Researcher: The target is swarming motility protein SwrAA from Bacillaceae: MKKTSYQRELVYQGLVDEMSSVVSQLNAQASYSKYIRLFCMYLANYTAKSTIDEIDQSCVKDYFKYLTKSHKRLSITLSDIKKSMQMISDALQIDFDQSINDFSMTNSDLWNNLK

The starting minibinder is: SKELEKYYKANDIYPKTDPEDGGLDEFDLKNLISIKKDDVKDATKKYKKAKKSGDKKKAKKYKKEVKLFKIYVKISKLELKEALKEEAANN

Computed backbone of the complex, before any changes:
Amino acid sequence: MKKTSYQRELVYQGLVDEMSSVVSQLNAQASYSKYIRLFCMYLANYTAKSTIDEIDQSCVKDYFKYLTKSHKRLSITLSDIKKSMQMISDALQIDFDQSINDFSMTNSDLWNNLK
Amino acid sequence: SKELEKYYKANDIYPKTDPEDGGLDEFDLKNLISIKKDDVKDATKKYKKAKKSGDKKKAKKYKKEVKLFKIYVKISKLELKEALKEEAANN
Repeated sequence: MKKTSYQRELVYQGLVDEMSSVVSQLNAQASYSKYIRLFCMYLANYTAKSTIDEIDQSCVKDYFKYLTKSHKRLSITLSDIKKSMQMISDALQIDFDQSINDFSMTNSDLWNNLK
Repeated sequence: SKELEKYYKANDIYPKTDPEDGGLDEFDLKNLISIKKDDVKDATKKYKKAKKSGDKKKAKKYKKEVKLFKIYVKISKLELKEALKEEAANN
């Protein structure tokens, strides 16, 4: 069941503000704005989470499955997914080793099409 | 719409393959348009920089990316137009 546009906008903006604050303290010069916005849009749409403290490894694993399934609709590349993983790992200190391995093995055909 | 289907086919896009996926609505599409406009802007900067430096391989790459990202902006704008019409019809 979809939240209303107002509820999603409030949650989205709050998450973007939190993620942007955390990311701004990282020693990265690359812009993460695109990856923050994509992630927060997903969280607002498909989860009940409203703060970054609620984000766990299961949530992030589901997000990367969603990105792979929807990559053409979202107009994202393999580089975008890799940078999203780097941003989330750095900002939330979540270990992706198992998630990356499962993701790569499950979606090899999609990776070949993402080039 | 038939214009949108033409773009999907030309770009190998499969936007509504799973009903449980929920699809993209006004909230999603406004944010994606903003993101993709930034992608166009960034690719344009890279193209101009590569062209100025004489790097023909990078200039050709970034020119293709500018064209592609402009297509993505157009697709999302068409999807937004359809989503707004559907919302009006359902109310």

Modeller: All structures and outcomes here are computed, not measured, and real binding may differ.

Researcher: Binder Leu32 rests against target Met41 and Leu74, and binder Ile35 against target Lys34, Arg37 and Leu38. Does Leu32→Phe/Ile35→Tyr improve or worsen predicted binding?

Modeller: It worsens it greatly, leaving no reliable placement on the target. Two aromatic rings may be too bulky for this helix face. The starting sequence remains the working design.

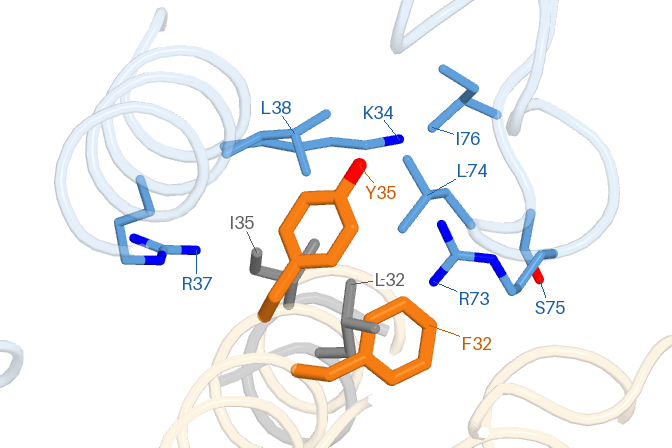
Leu32→Phe/Ile35→Tyr near target Lys34, Arg37, Leu38 and Leu74, with old side chains gray, new ones orange and target residues blue. These views use one predicted model apiece and draw its polar contacts as dashes; a bond that most other predictions lack is treated as absent in the text.

Researcher: Would Ile35→Asp/Lys36→Asn disrupt binding? Ile35's neighbour, binder Lys36, touches target Ser75 and hydrogen-bonds to its backbone, but lies near the like charge of target Lys34.

Modeller: Yes, severe disruption is predicted, and no credible complex emerges. Putting a carboxylate against target Leu38 is plausibly costly, though the two mutations' effects can't be separated.

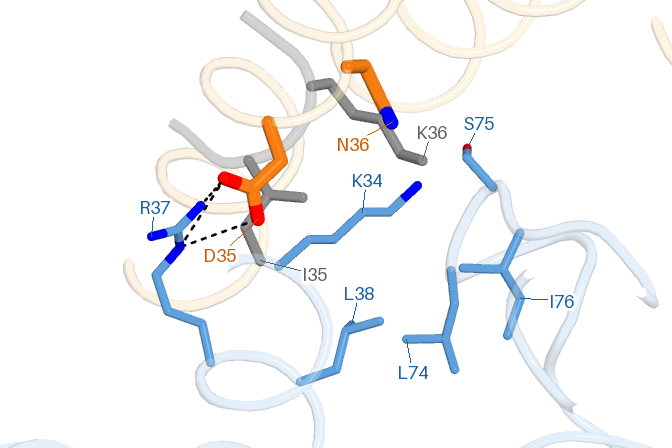
Ile35→Asp/Lys36→Asn beside target Lys34, Arg37, Leu38 and Ser75.

Researcher: Binder Gly22, in a loop, has no steady contact, while helical Ser34 hydrogen-bonds to target Arg37. Suppose I claim Gly22→Trp/Ser34→Leu makes a better binder. Do you agree?

Modeller: I disagree; it's predicted to bind worse. The tryptophan reaches target Lys2 and Tyr46, but the leucine only grazes Arg37, which also loses its salt bridge to binder Asp38. Losing those polar contacts may outweigh the added packing.

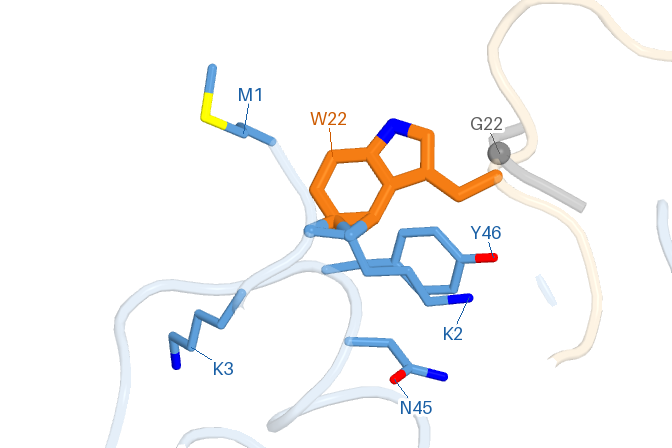
Gly22→Trp with target Lys2, Asn45 and Tyr46.

Researcher: How does Asp28→Tyr/Ile35→Tyr change affinity? Binder Asp28 hydrogen-bonds to target Asn45, two helical turns from Ile35.

Modeller: It probably lowers it, going by the prediction. The binder shifts, and its Tyr28 meets target Met41 and Asn45 and hydrogen-bonds to target Tyr66. However, binder Tyr35 retains only target Lys34, and binder Leu32 leaves target Leu74. The larger rings seem to unseat the helix.

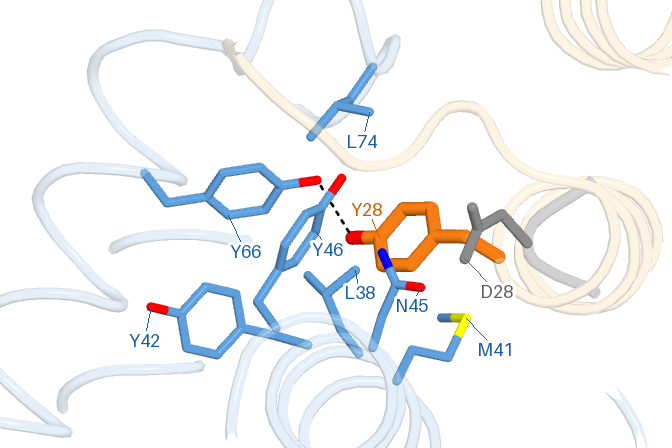
Asp28→Tyr among target Met41, Asn45 and Tyr66.

Researcher: Will the target be bound less tightly after Lys36→Phe, which replaces the lysine near target Ser75 and Lys34?

Modeller: No, more tightly in the model, so this becomes the working design. The ring lies against Ser75 without the old hydrogen bond. Binder Lys16 now bonds to that serine and binder Phe27 reaches target Ala44, although binder Leu32 loses target Leu74. Relieving repulsion from target Lys34 while preserving packing may explain the gain.

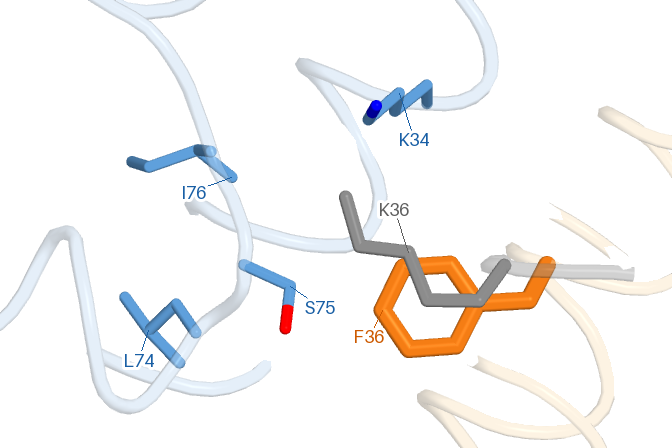
Lys36→Phe beside target Lys34 and Ser75.

Researcher: Binder Phe27, early in the second helix, touches target Arg8, Glu9, Tyr12, Met41, Ala44 and Asn45, and binder Ile35 keeps its original partners. How does Phe27→Asp/Ile35→Phe stack up against the working design?

Modeller: Far behind on predicted binding, with no dependable arrangement of the two chains. A small, charged aspartate is unlikely to replace the ring's broad packing, and extra bulk at position 35 may add to the cost.

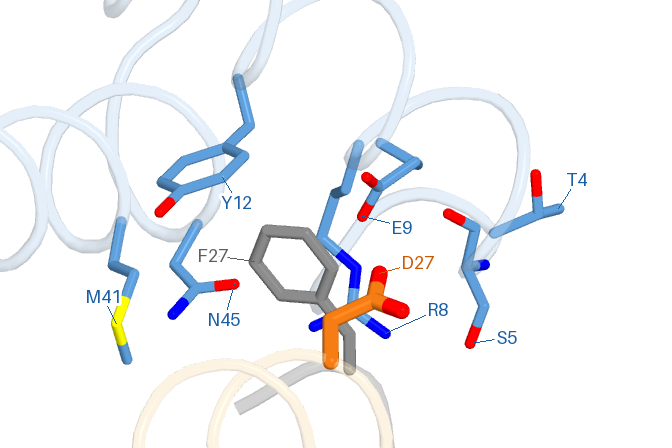
Phe27→Asp, overlaid on the earlier pose, with target Arg8, Glu9, Tyr12 and Met41.

Researcher: Binder Tyr14 leans from the loop onto target Lys72 and Arg73, while binder Val73, in the third helix, has no consistent contact. Does Tyr14→Glu/Val73→Thr help or hurt binding?

Modeller: Neither; the prediction looks neutral, and the working design stays. The glutamate still touches target Lys72, and the threonine finds no partner. Binder Pro15 loses a backbone hydrogen bond to target Arg73, and binder Phe27 loses target Ala44, apparently at little cost.

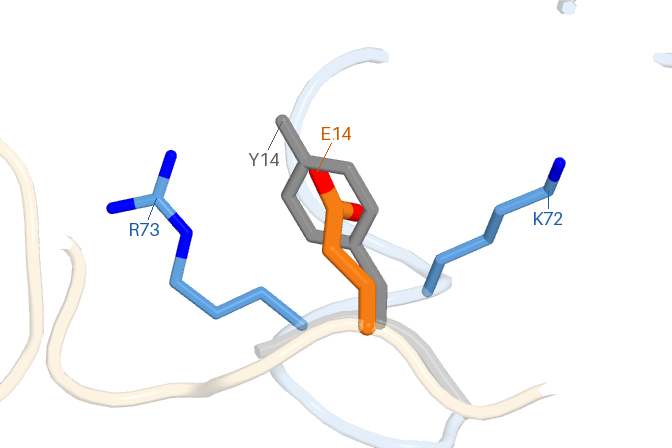
Tyr14→Glu beside target Lys72 and Arg73.

Researcher: Would Tyr14→Asp/Phe27→Glu disrupt binding? It replaces both the ring on target Lys72 and Arg73 and the one beside target Glu9 and Tyr12.

Modeller: Yes, modelled binding is badly disrupted, and the binder can't be placed with confidence. I suspect position 27, where an acid would sacrifice aromatic packing and could repel target Glu9, but either mutation might contribute.

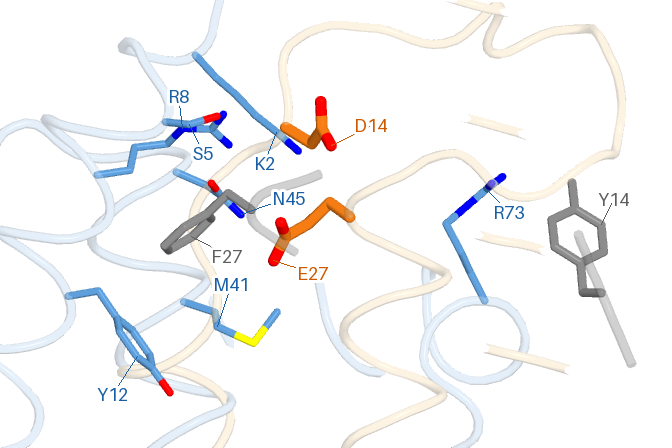
Tyr14→Asp/Phe27→Glu, overlaid on the earlier pose, with target Arg8, Tyr12, Met41 and Arg73.

Researcher: Take Tyr14→Glu alone, removing just the ring on target Lys72 and Arg73. Agree or disagree that it beats the working design?

Modeller: Disagree; predicted binding is about equal, so it isn't kept. Again the glutamate touches only Lys72, and binder Pro15 and Phe27 lose the same contacts. This ring looks dispensable, which points to Phe27→Glu in the previous mutant, although aspartate at position 14 could behave differently.

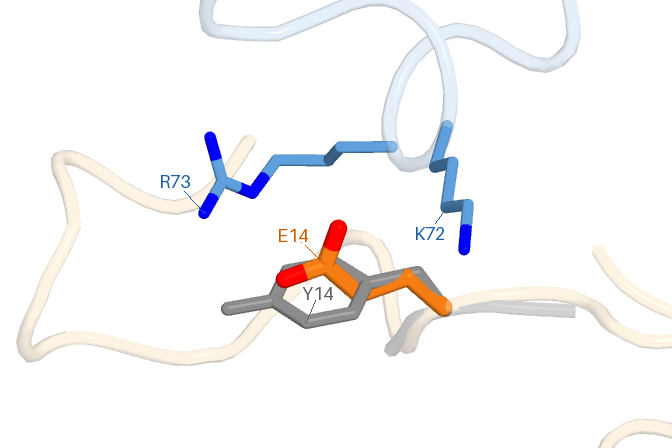
Tyr14→Glu alone, with target Lys72 and Arg73.

Researcher: Binder Asp25, in the loop, forms a salt bridge with target Arg8, and binder Asp38, in the second helix, forms one with target Arg37. What does Asp25→Thr/Asp38→Glu do to affinity?

Modeller: It's expected to lower it. Neither replacement holds a steady contact. Threonine lacks the charge, and glutamate's extra length may misplace its carboxylate, though I can't say which loss matters more.

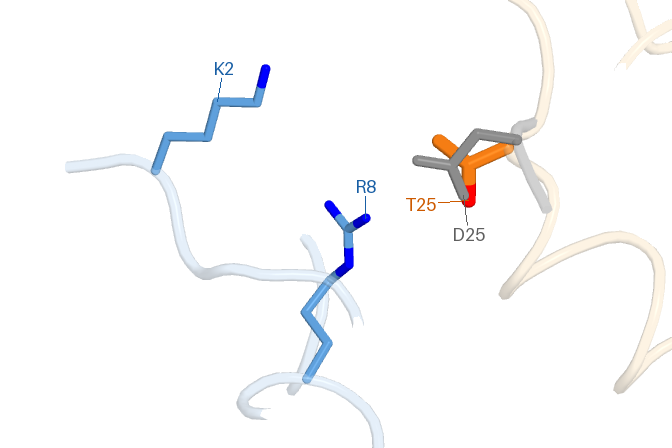
Asp25→Thr near target Lys2 and Arg8.

Researcher: Binder Asn11, in the first helix, has no stable partner. Binder Lys16, in the loop, touches target Arg73 and hydrogen-bonds with both it and Ser75. Is the target held less tightly after Asn11→Tyr/Lys16→Ala?

Modeller: No, tighter binding is predicted, and both mutations join the working design. Neither new residue steadily touches the target. Elsewhere, binder Asp12 gains a salt bridge to target Lys72, and binder Ile13 and Asp21 settle against target Arg73 and Tyr46, respectively. Losses include Asp21's salt bridge to Arg73. The loop may rearrange favorably, but the contacts don't clearly explain the gain.

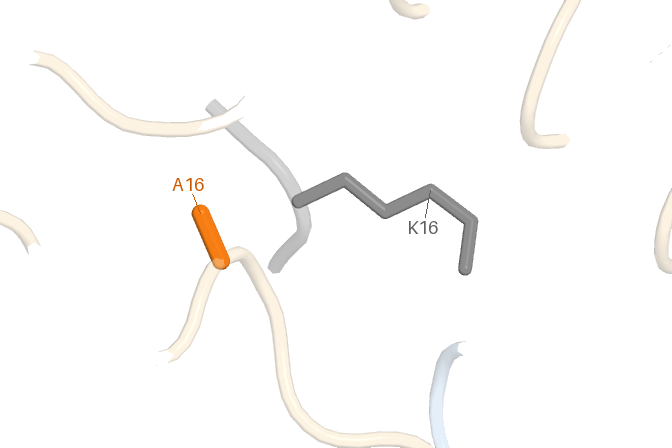
Lys16→Ala, with the old binder overlaid on the new pose and no target residue near enough to draw.

Researcher: On the binder's second helix, Asn31 touches target Tyr12 and Met41, and binder Asp39 makes a salt bridge with target Lys34. How does Asn31→Ile/Asp39→Lys compare with the working design?

Modeller: It's ahead on computed binding, and both mutations carry forward. The binder repositions, with the isoleucine against target Tyr12, Arg37 and Met41. The lysine still touches target Lys34 but pairs with target Asp80. A hydrophobic side chain probably suits the tyrosine and methionine surface, and the new salt bridge may help too, so neither mutation gets sole credit.

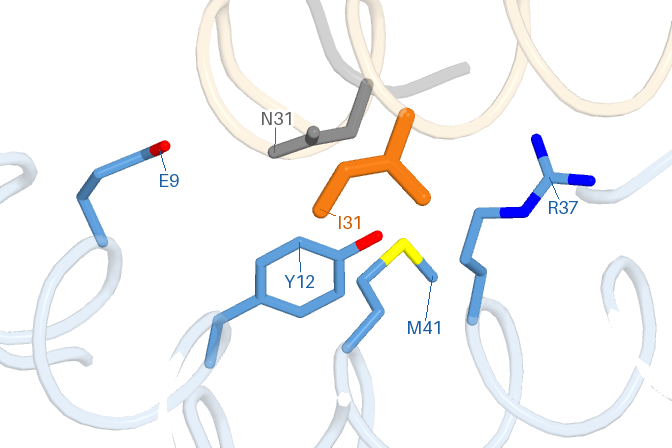
Asn31→Ile among target Tyr12, Arg37 and Met41.

Researcher: Further along that helix, binder Asp42 has a salt bridge to target Lys34. Does Asp42→Glu improve or worsen binding?

Modeller: Neither; it looks neutral in the model, so aspartate stays. Glutamate makes the same bridge, suggesting that the flexible lysine accommodates either length.

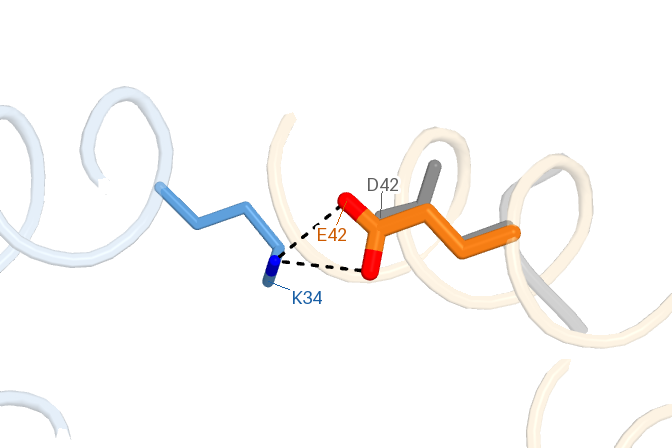
Asp42→Glu beside target Lys34.

Researcher: Binder Phe27 now lies against target Arg8, Glu9 and Tyr12. Would Phe27→Ile disturb binding?

Modeller: Yes, predicted binding weakens. Isoleucine touches target Ser5 and Glu9 but misses Arg8 and Tyr12, and the binder's loop contacts reshuffle. The shorter, branched side chain probably can't span the surface that the ring covers.

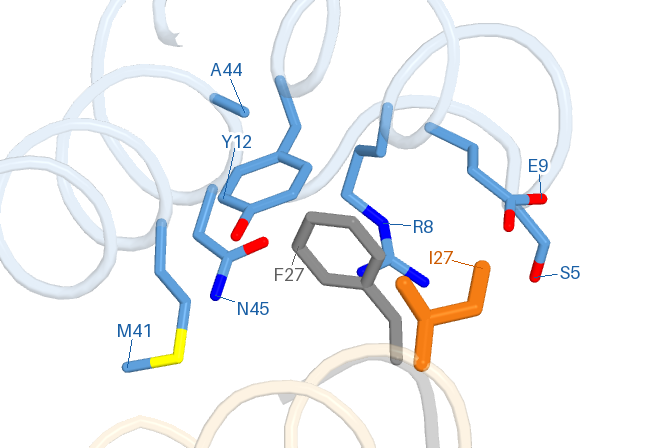
Phe27→Ile with target Ser5, Arg8, Glu9 and Tyr12.

Researcher: Asp12→Leu/Phe27→Ala removes that same ring and a loop aspartate that touches target Lys72 and pairs with its charge. Would you agree with calling this mutant a better binder?

Modeller: No, it's predicted to bind far worse, with no trustworthy bound structure. Alanine presumably leaves the ring's site uncovered, while leucine can't form the salt bridge. Both losses could matter.

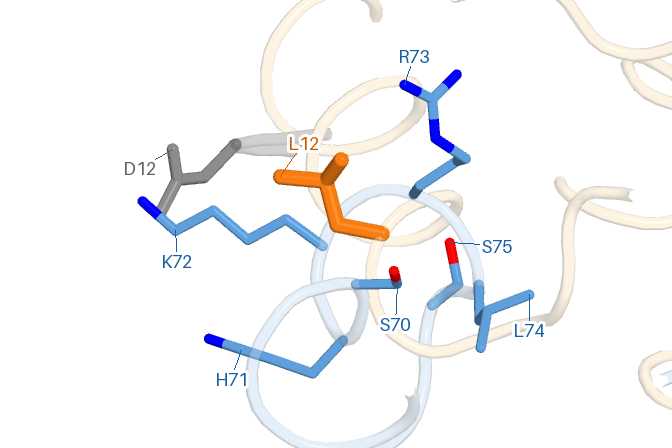
Asp12→Leu, overlaid on the earlier pose, near target Lys72 and Arg73.

Researcher: How does affinity change with Phe27→Met, again replacing the ring against target Arg8, Glu9 and Tyr12?

Modeller: It's expected to fall. Methionine reaches the same residues, though the binder's Pro15 and Ala16 lose backbone hydrogen bonds to target Arg73. A flat, rigid ring may fit more snugly than a flexible chain, a difference the local contacts alone don't reveal.

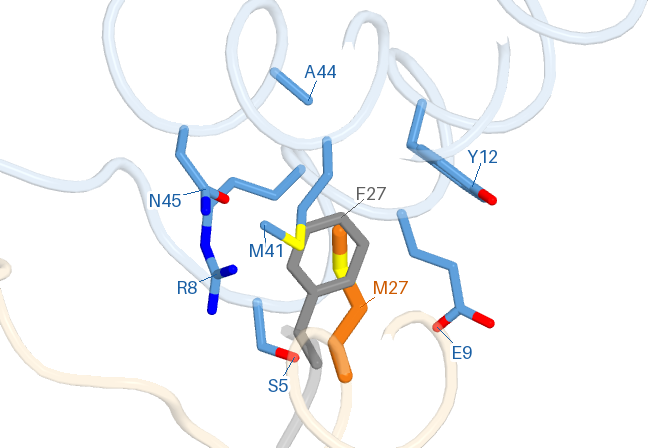
Phe27→Met with target Arg8, Glu9 and Tyr12.

Researcher: Which design is best overall?

Modeller: The one carrying Asn11→Tyr/Lys16→Ala/Asn31→Ile/Lys36→Phe/Asp39→Lys. It has a confidently modelled interface and is predicted to bind far better than the start.

Its sequence is: SKELEKYYKAYDIYPATDPEDGGLDEFDLKILISIFKDKVKDATKKYKKAKKSGDKKKAKKYKKEVKLFKIYVKISKLELKEALKEEAANN

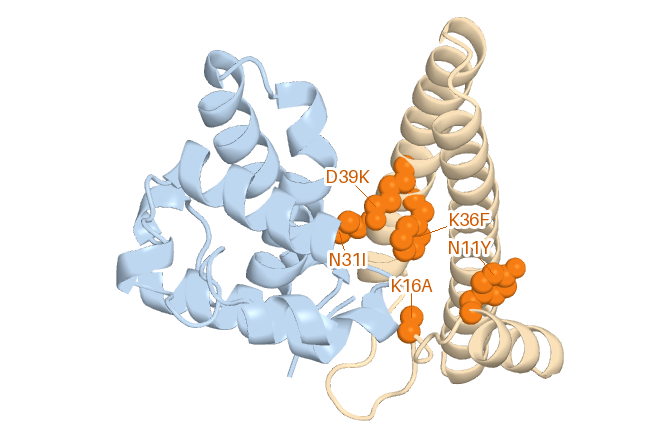
The final complex, with the target pale blue, the binder pale orange and side chains that differ from the start as orange spheres.

Researcher: What does this target want from a binder?

Modeller: The predictions favor a hydrophobic face on the binder's second helix. The clearest preferences are phenylalanine at 27, against target Arg8, Glu9 and Tyr12, and phenylalanine over lysine at 36, against target Ser75. Paired mutations also support medium-sized aliphatic residues between them: binder Ile31, Leu32 and Ile35, which cover target Tyr12, Leu38, Met41 and Leu74.

Around that face, the favored design matches charges. Binder Asp12, Asp25 and Asp38 meet target Lys72, Arg8 and Arg37, respectively. Either acid at 42 serves target Lys34, and binder Lys39 reaches target Asp80. Binder Ser34 hydrogen-bonds to target Arg37, while the loop holds target Arg73 largely through its backbone and tolerates glutamate at 14.

The predictions argue against replacing binder Phe27, even with isoleucine or methionine. Less certainly, because those mutations come in pairs, they discourage aromatic bulk at 32 or 35, an acid at 35, and giving up the polar partners of target Arg8 and Arg37.